Binder edits against an Alternaria arborescens protein

The target is the Fe-containing alcohol dehydrogenase-like C-terminal domain-containing protein of Alternaria arborescens.

Target sequence: MISDKCTKEVFRHMEDALAVLLRGLTDYRNGESDNNRSEMFDGIANCQIGARNAMMGLILWNIPMGLSHAIGHQLGSTCGVMHGVTSCIMLAPVLRYNASKSEKQRRLQQSVLGIWNKVLERDEPGLADAVANFVKTLGLPSTLREVGIQEPADIEKVVDSTMTDDFGAMEGMGQKEDVLAILESAKGRETEDGCLDGDAPM

Starting minibinder: MSDLERLEQLMQEFKENPTEETAQKLLNYVRELVRRGASKEVKIKAYKFLQEEIEESGDFKTVKILAEAKMVIIS

The predicted pose of the binder on its target:
Amino acid sequence: MISDKCTKEVFRHMEDALAVLLRGLTDYRNGESDNNRSEMFDGIANCQIGARNAMMGLILWNIPMGLSHAIGHQLGSTCGVMHGVTSCIMLAPVLRYNASKSEKQRRLQQSVLGIWNKVLERDEPGLADAVANFVKTLGLPSTLREVGIQEPADIEKVVDSTMTDDFGAMEGMGQKEDVLAILESAKGRETEDGCLDGDAPM
Amino acid sequence: MSDLERLEQLMQEFKENPTEETAQKLLNYVRELVRRGASKEVKIKAYKFLQEEIEESGDFKTVKILAEAKMVIIS
């Protein structure tokens, strides 16, 4: 947890990061609607800046993100999921897991959520919910099923690989059962015939 | 000097004199460690030190440098 002397500066840093992210999203959507590539590229650049600075804000708050990155690396290396998409799927489930295991983490996440709700004018009940809903708003994959990962063998392979990942060790990953539970919670709902909840294309 | 010995030296220098300058030296070295593909053990040690020092520092400019180093490790 960061010192009280830094809390105000970290809040302001996070507010600024999310404002840039919002500007980027707005410019991207306007550019897409107007078929204006220059405006779309400016929007993407601001989204990247805002997202990196928001990640820095989470690090300044000392919110652990290593397990999300550990699982994401294994999804990429084992299952071919694009690096940016891995975080879209895994960040919310890991945040939810961390909050369930630590009152300290739950309180830290609530502090970030307060800024999130203020800047983005939202009323999200939890940081994991906020991230998950944000991913869905962007039209990005938010479940393992959406990227073709649902078979027990694929899940088991990712779990086994994650247990040896550097980022997991850095964050005190916990037990194999915990990683399995996180991945299971990230699968998304199984839908009849691809009638879509979690929006599998079939 | 081994990667671990050099890292420990810079971490001790920061601990003895926690300034933007000593934090920047640590960040620069962490960037080099990651670029060279330093061992898991070295990266974990640096990460845990940075996590602890971010919690203890009352100077935001110093904390940002430490947080940047932490971000470099997990990138």

All structures here are computed, and every effect on binding is a prediction drawn from them rather than a measurement.

1. Q: Is the variant with binder edits Ile44 to Trp, Ser57 to Lys, Lys70 to Tyr and Met71 to Tyr predicted to strengthen or weaken binding? A: Predicted to strengthen it greatly, so it replaces the starting design as the reference. In binder helix 3, Trp44 keeps target Met170 and adds Ala169. In helix 4, Tyr70 stays against target Ile59 and trades a hydrogen bond to Asn62 for one to the Met65 backbone, while Tyr71 covers target Met55, Met56 and Ile59. Loop residue Lys57 loses a backbone hydrogen bond to target Ser3. Aromatic rings plausibly suit this methionine-rich surface, though no edit can be credited alone.

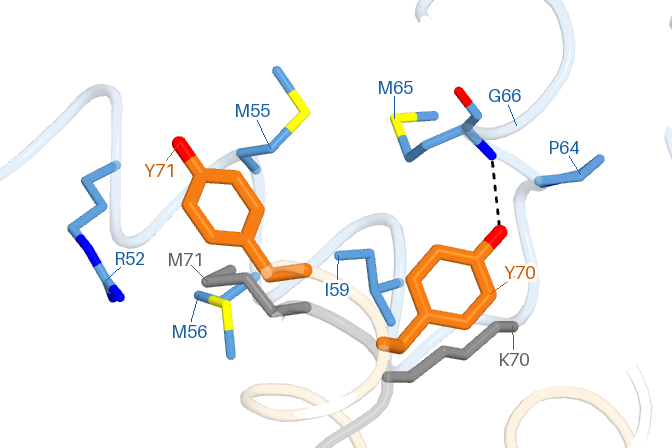
Binder Met71 to Tyr and Lys70 to Tyr near target Met55, Met56, Ile59 and Met65, with old side chains gray, new ones orange and target residues blue. In every panel, a dashed line is a polar contact in that particular model; the description keeps to bonds found in a majority of the models.

2. Q: What is the predicted verdict on binder Lys40 to Glu, Val63 to Leu, Lys64 to Glu and Glu68 to Ile? A: Strongly detrimental, with no reliable placement on the target. In the reference, Lys40 in helix 3 lies against target Asp166, where glutamate would probably be repelled. In helix 4, Val63 touches target Leu60, Lys64 only grazes the surface, and Glu68 forms a salt bridge with target Arg52 that isoleucine cannot make.

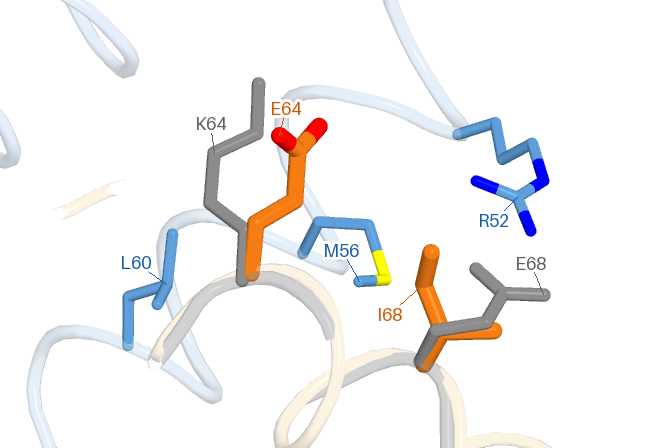
Binder Lys64 to Glu and Glu68 to Ile, overlaid on the reference pose near target Arg52, Met56 and Leu60.

3. Q: Is the predicted effect of binder Glu56 to Lys and Val72 to Ala on affinity positive, negative or null? A: Positive, and this variant becomes the reference. Glu56, in helix 3, only brushes target Met1, and neither Lys56 nor either residue at 72 in helix 4 holds a lasting contact. Elsewhere, binder Trp44 gains target Phe167 and binder Glu68 gains target Met56. The benefit may be indirect, since the edited residues' own contacts do not explain it.

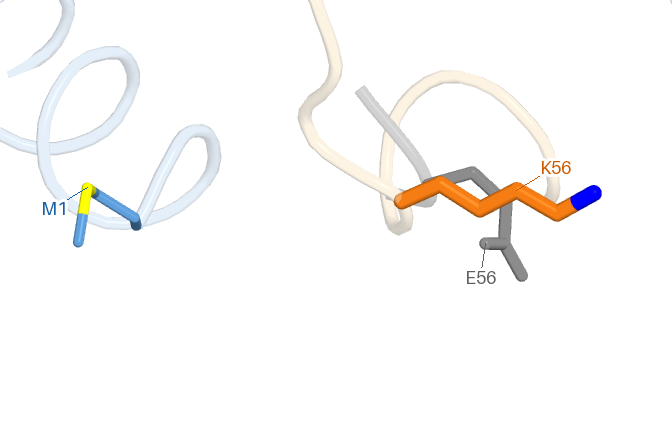
Binder Glu56 to Lys near target Met1.

4. Q: Do binder Ile54 to Met, Phe60 to Glu, Tyr71 to Ile and Ile73 to Leu leave predicted binding unchanged? A: No, it drops sharply, and the complex cannot be modelled with confidence. In the reference, Ile54 in helix 3 meets target Ile59 and Leu60, and Ile73 in helix 4 meets target Phe167. Phe60, also in helix 4, rests on target Cys6, Glu9, Val10 and Leu60. Glutamate there would put a charge against nonpolar residues and beside another acid, a likely cost on top of losing the Tyr71 ring.

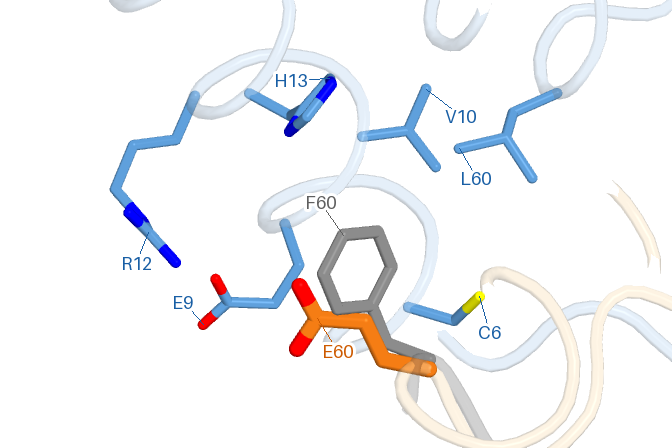
Binder Phe60 to Glu near target Cys6, Glu9, Val10 and Leu60.

5. Q: Is the variant with binder Lys40 to Glu, Glu55 to Val, Tyr70 to Asp and Tyr71 to Met predicted to strengthen or weaken binding? A: Predicted to weaken it greatly, leaving no dependable pose. In the reference, Lys40 forms a salt bridge with target Asp165 and a hydrogen bond to the Thr164 backbone, and Glu55 in helix 3 pairs with target Lys104. The edits remove these charge pairings, and Asp70 seems ill suited to target Ile59 and Met65.

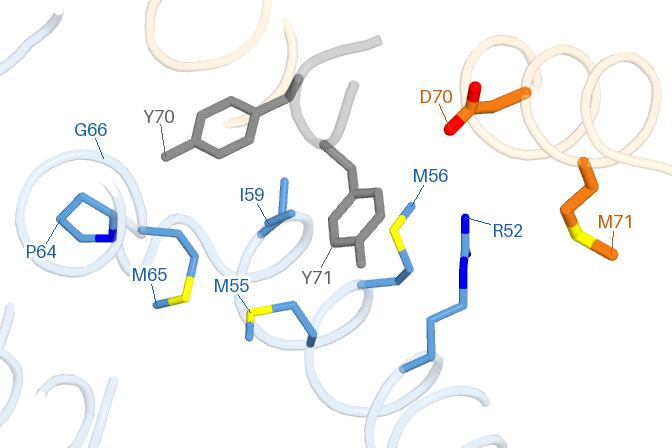
Binder Tyr70 to Asp and Tyr71 to Met, overlaid on the reference pose near target Met55, Met56, Ile59 and Met65.

6. Q: What is the predicted verdict on binder Trp44 to Phe, Glu55 to Ser, Tyr70 to Met and Ile74 to Ser? A: Strongly detrimental, and the binder's position is uncertain. Phe44 offers target Phe167 and Met170 a smaller ring, Ser55 has no charge for target Lys104, and Met70 lacks a hydroxyl for the target Met65 backbone. Ser74 also gives up the bulk that isoleucine, at the end of helix 4, sets against target Met65 and His69. Any of these could contribute.

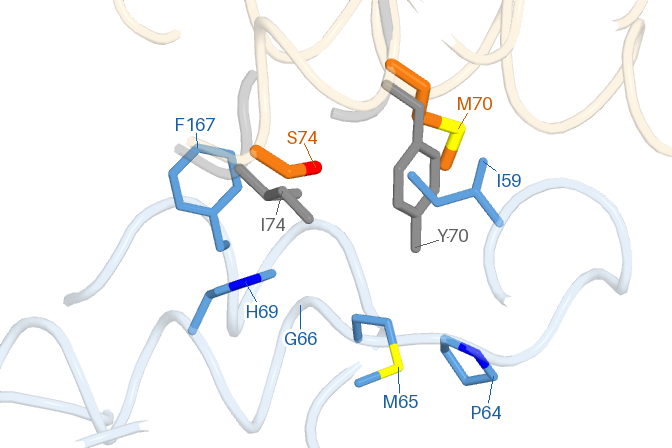
Binder Tyr70 to Met and Ile74 to Ser near target Ile59, Met65 and His69.

7. Q: Is the predicted effect of binder Phe60 to Tyr and Ile74 to Tyr on affinity positive, negative or null? A: Strongly negative. Tyr60 keeps target Cys6, Glu9 and Val10 but loses Leu60, while Tyr74 extends to target Gly66 and Phe167. Binder Ile54 also leaves target Leu60, binder Tyr70 loses its hydrogen bond, and binder Arg31 approaches the like-charged target Arg52. The larger side chains may shift the binder out of its fit.

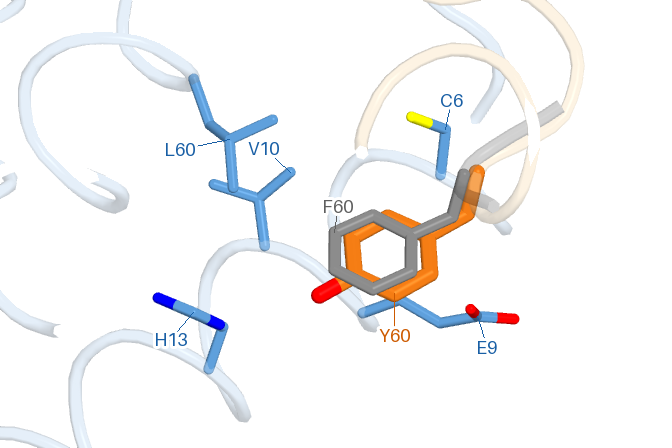
Binder Phe60 to Tyr near target Cys6, Glu9, Val10 and Leu60.

8. Q: Do binder Lys57 to His and Tyr71 to Leu leave predicted binding unchanged? A: No, it falls a long way. In the reference, Lys57 lies along target Cys6 and Trp61 and hydrogen bonds to Asn62 and the Leu60 backbone. The shorter His57 merely skims target Ser3 and Cys6, and Leu71 loses target Met55. Lost reach from the loop is a plausible cause, though the edits are not separated.

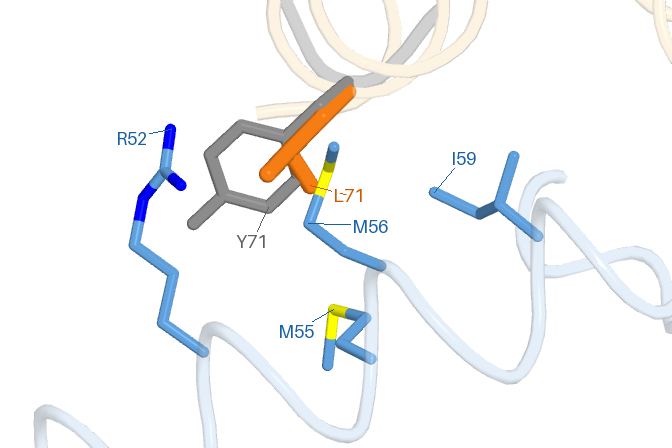
Binder Tyr71 to Leu near target Arg52, Met55, Met56 and Ile59.

9. Q: Is the variant with binder Glu41 to Arg, Phe60 to Tyr, Val63 to Ile and Tyr71 to Ala predicted to strengthen or weaken binding? A: Predicted to weaken it severely, with no trustworthy pose. Glu41 in helix 3 has no regular target contact to lose. Likelier causes are Ala71, too small to cover target Met55, Met56 and Ile59, and the added bulk of Tyr60 and Ile63 around target Leu60.

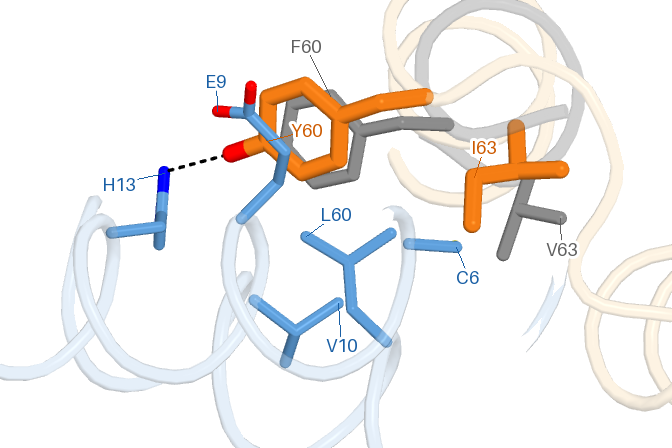
Binder Phe60 to Tyr and Val63 to Ile near target Cys6, Val10 and Leu60.

10. Q: What is the predicted verdict on binder Trp44 to Ile, Lys64 to Tyr, Glu68 to Asp and Tyr71 to Met? A: About neutral, so the reference stays. Ile44 loses target Phe167 and only grazes Met170, but Tyr64 settles against target His13, Met56 and Leu60, which lysine just brushes. Asp68 keeps the salt bridge to target Arg52, and Met71 still covers target Met55, Met56 and Ile59. New packing at 64 may offset the losses, or those losses may matter little.

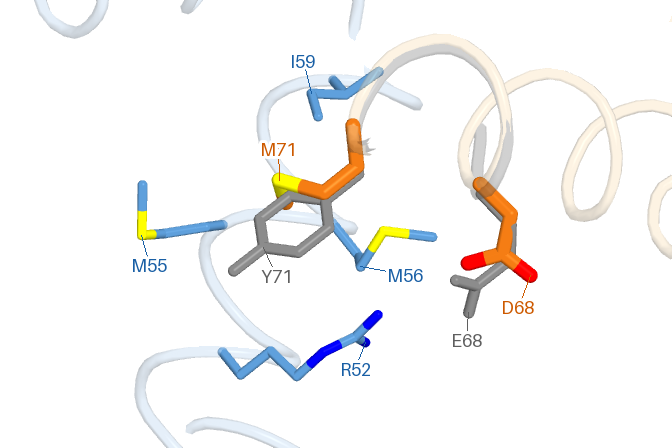
Binder Tyr71 to Met and Glu68 to Asp near target Arg52, Met55, Met56 and Ile59.

11. Q: Is the predicted effect of binder Trp44 to Ile, Lys57 to Asn, Lys64 to Glu and Tyr71 to Met on affinity positive, negative or null? A: Strongly negative. Asn57 loses lysine's hydrogen bonds, Glu64 makes only glancing contact, and binder Ile54 comes away from target Ile59 and Leu60. Because Ile44 and Met71 are tolerated in variant 10, suspicion falls on Asn57 and on having glutamate rather than tyrosine at 64.

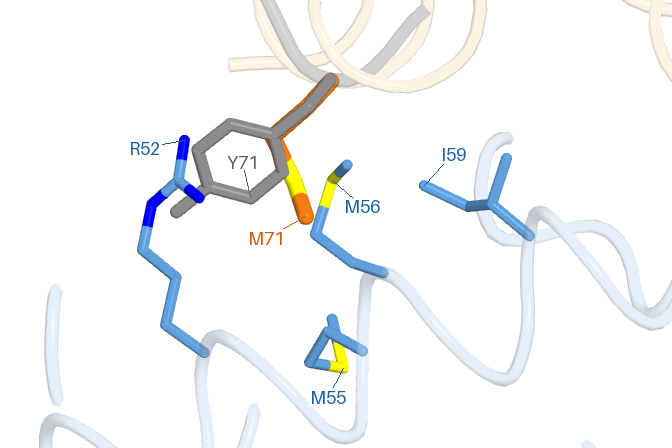
Binder Tyr71 to Met near target Arg52, Met55, Met56 and Ile59.

12. Q: Do binder Gln51 to Leu, Lys57 to Asn, Ala67 to Met and Tyr71 to Met leave predicted binding unchanged? A: No, it declines steeply, and no convincing complex emerges. Gln51 in helix 3 has only light contact with target Asn62 and Pro64. Asn57 is probably again too short, and methionine may crowd the spot where Ala67 in helix 4 meets target Leu60.

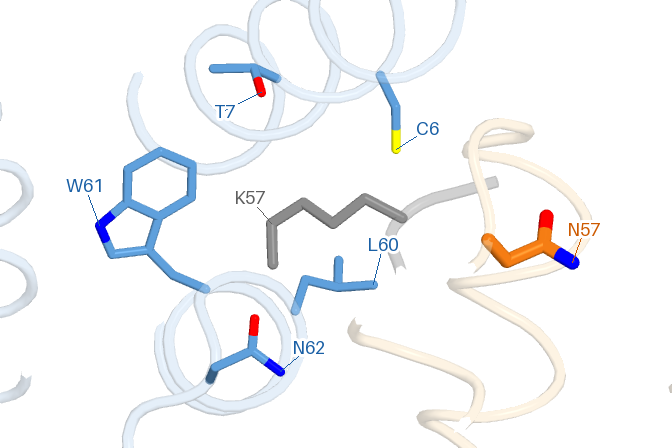
Binder Lys57 to Asn, overlaid on the reference pose near target Cys6, Leu60, Trp61 and Asn62.

13. Q: Is the variant with binder Lys40 to Glu and Glu68 to Phe predicted to strengthen or weaken binding? A: Predicted to weaken it greatly, with the binder's placement in doubt. Glu40 would face the acidic target Asp165 and Asp166, and Phe68 cannot form the salt bridge with target Arg52. Every variant with Glu40 fares badly, consistent with repulsion, but each has other edits too.

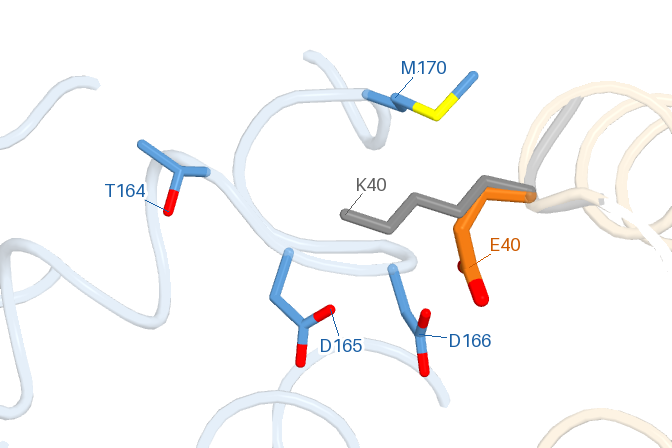
Binder Lys40 to Glu, overlaid on the reference pose near target Thr164, Asp165 and Asp166.

14. Q: What is the predicted verdict on binder Lys64 to Pro and Ala67 to Val? A: Strongly detrimental, with no credible pose. Lys64 offers little contact to lose, but proline lacks a backbone NH and probably distorts helix 4, which carries much of the interface. Branched Val67 may also be too bulky against target Leu60.

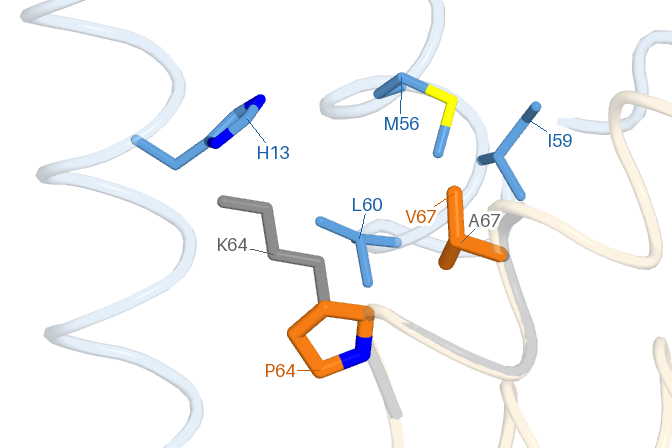
Binder Ala67 to Val and Lys64 to Pro, overlaid on the reference pose near target His13, Met56, Ile59 and Leu60.

15. Q: Is the predicted effect of binder Lys40 to Asn and Tyr70 to Leu on affinity positive, negative or null? A: Negative, though less so than in the other weakened variants. Asn40 hydrogen bonds to target Asp166 but gives up the Asp165 salt bridge. Leu70 keeps target Ile59 but loses Met65 and the hydrogen bond to its backbone. Binder Trp44 and Ile73 also leave target Phe167. The replacements seem to do only part of each job.

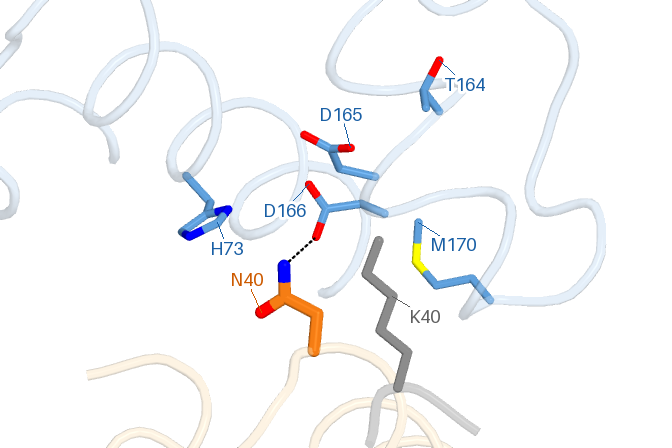
Binder Lys40 to Asn near target Thr164, Asp165 and Asp166.

16. Q: Do binder Lys40 to Val, Tyr47 to Arg, Lys57 to Arg and Lys64 to Arg leave predicted binding unchanged? A: No, it goes down heavily. Val40 only skims target Asp165 and Asp166. Tyr47 in helix 3 rests on target Gly66 and Phe167 and hydrogen bonds to the Gly66 backbone, whereas Arg47 hardly makes contact. Arg57 keeps lysine's hydrogen bonds though it loses target Trp61, and Arg64 stays peripheral, so positions 40 and 47 are the likelier causes.

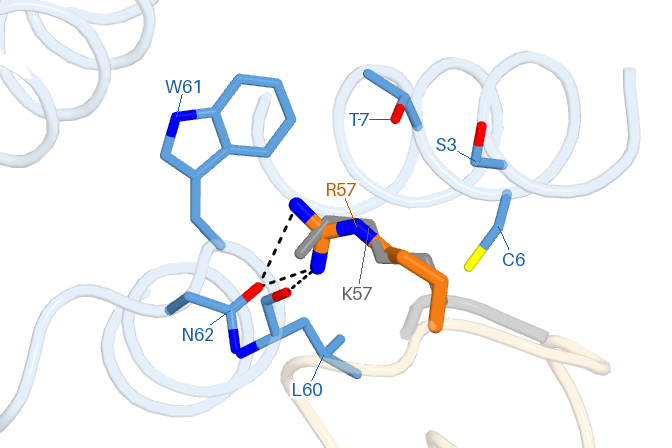
Binder Lys57 to Arg near target Cys6, Leu60, Trp61 and Asn62.

Variant 3 is the best overall and is predicted to bind far better than the start, with a confidently modelled interface. It carries Trp44, Lys56, Lys57, Tyr70, Tyr71 and Ala72.

Final sequence: MSDLERLEQLMQEFKENPTEETAQKLLNYVRELVRRGASKEVKWKAYKFLQEEIEKKGDFKTVKILAEAYYAIIS

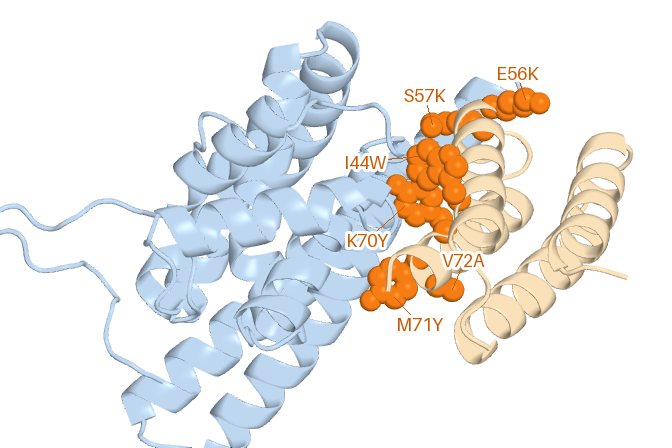
The final complex, with the target pale blue, the binder pale orange and side chains that differ from the start shown as orange spheres.

The predictions favor nonpolar coverage of target Met55, Met56, Ile59 and Leu60. On the binder, that means Phe60, Ile54, compact Val63 and Ala67, Tyr70 with its hydrogen bond, and a large residue at 71. Binder Trp44, Tyr47, Ile73 and Ile74 extend the coverage to target Met65, His69, Phe167 and Met170. Ile44 and Met71 are tolerated in one variant that also has Tyr64 and Asp68.

They also favor matched charges: binder Lys40 for target Asp165, binder Glu55 for target Lys104, and an acid at binder 68 for target Arg52. Binder position 57 appears to need a long hydrogen-bond donor that reaches target Asn62 and the Leu60 backbone.

Although no edit is tested alone, the predictions argue against acids at binder 40, 60 or 70, short residues at 57, extra bulk at 60, 63 or 67, and proline within helix 4.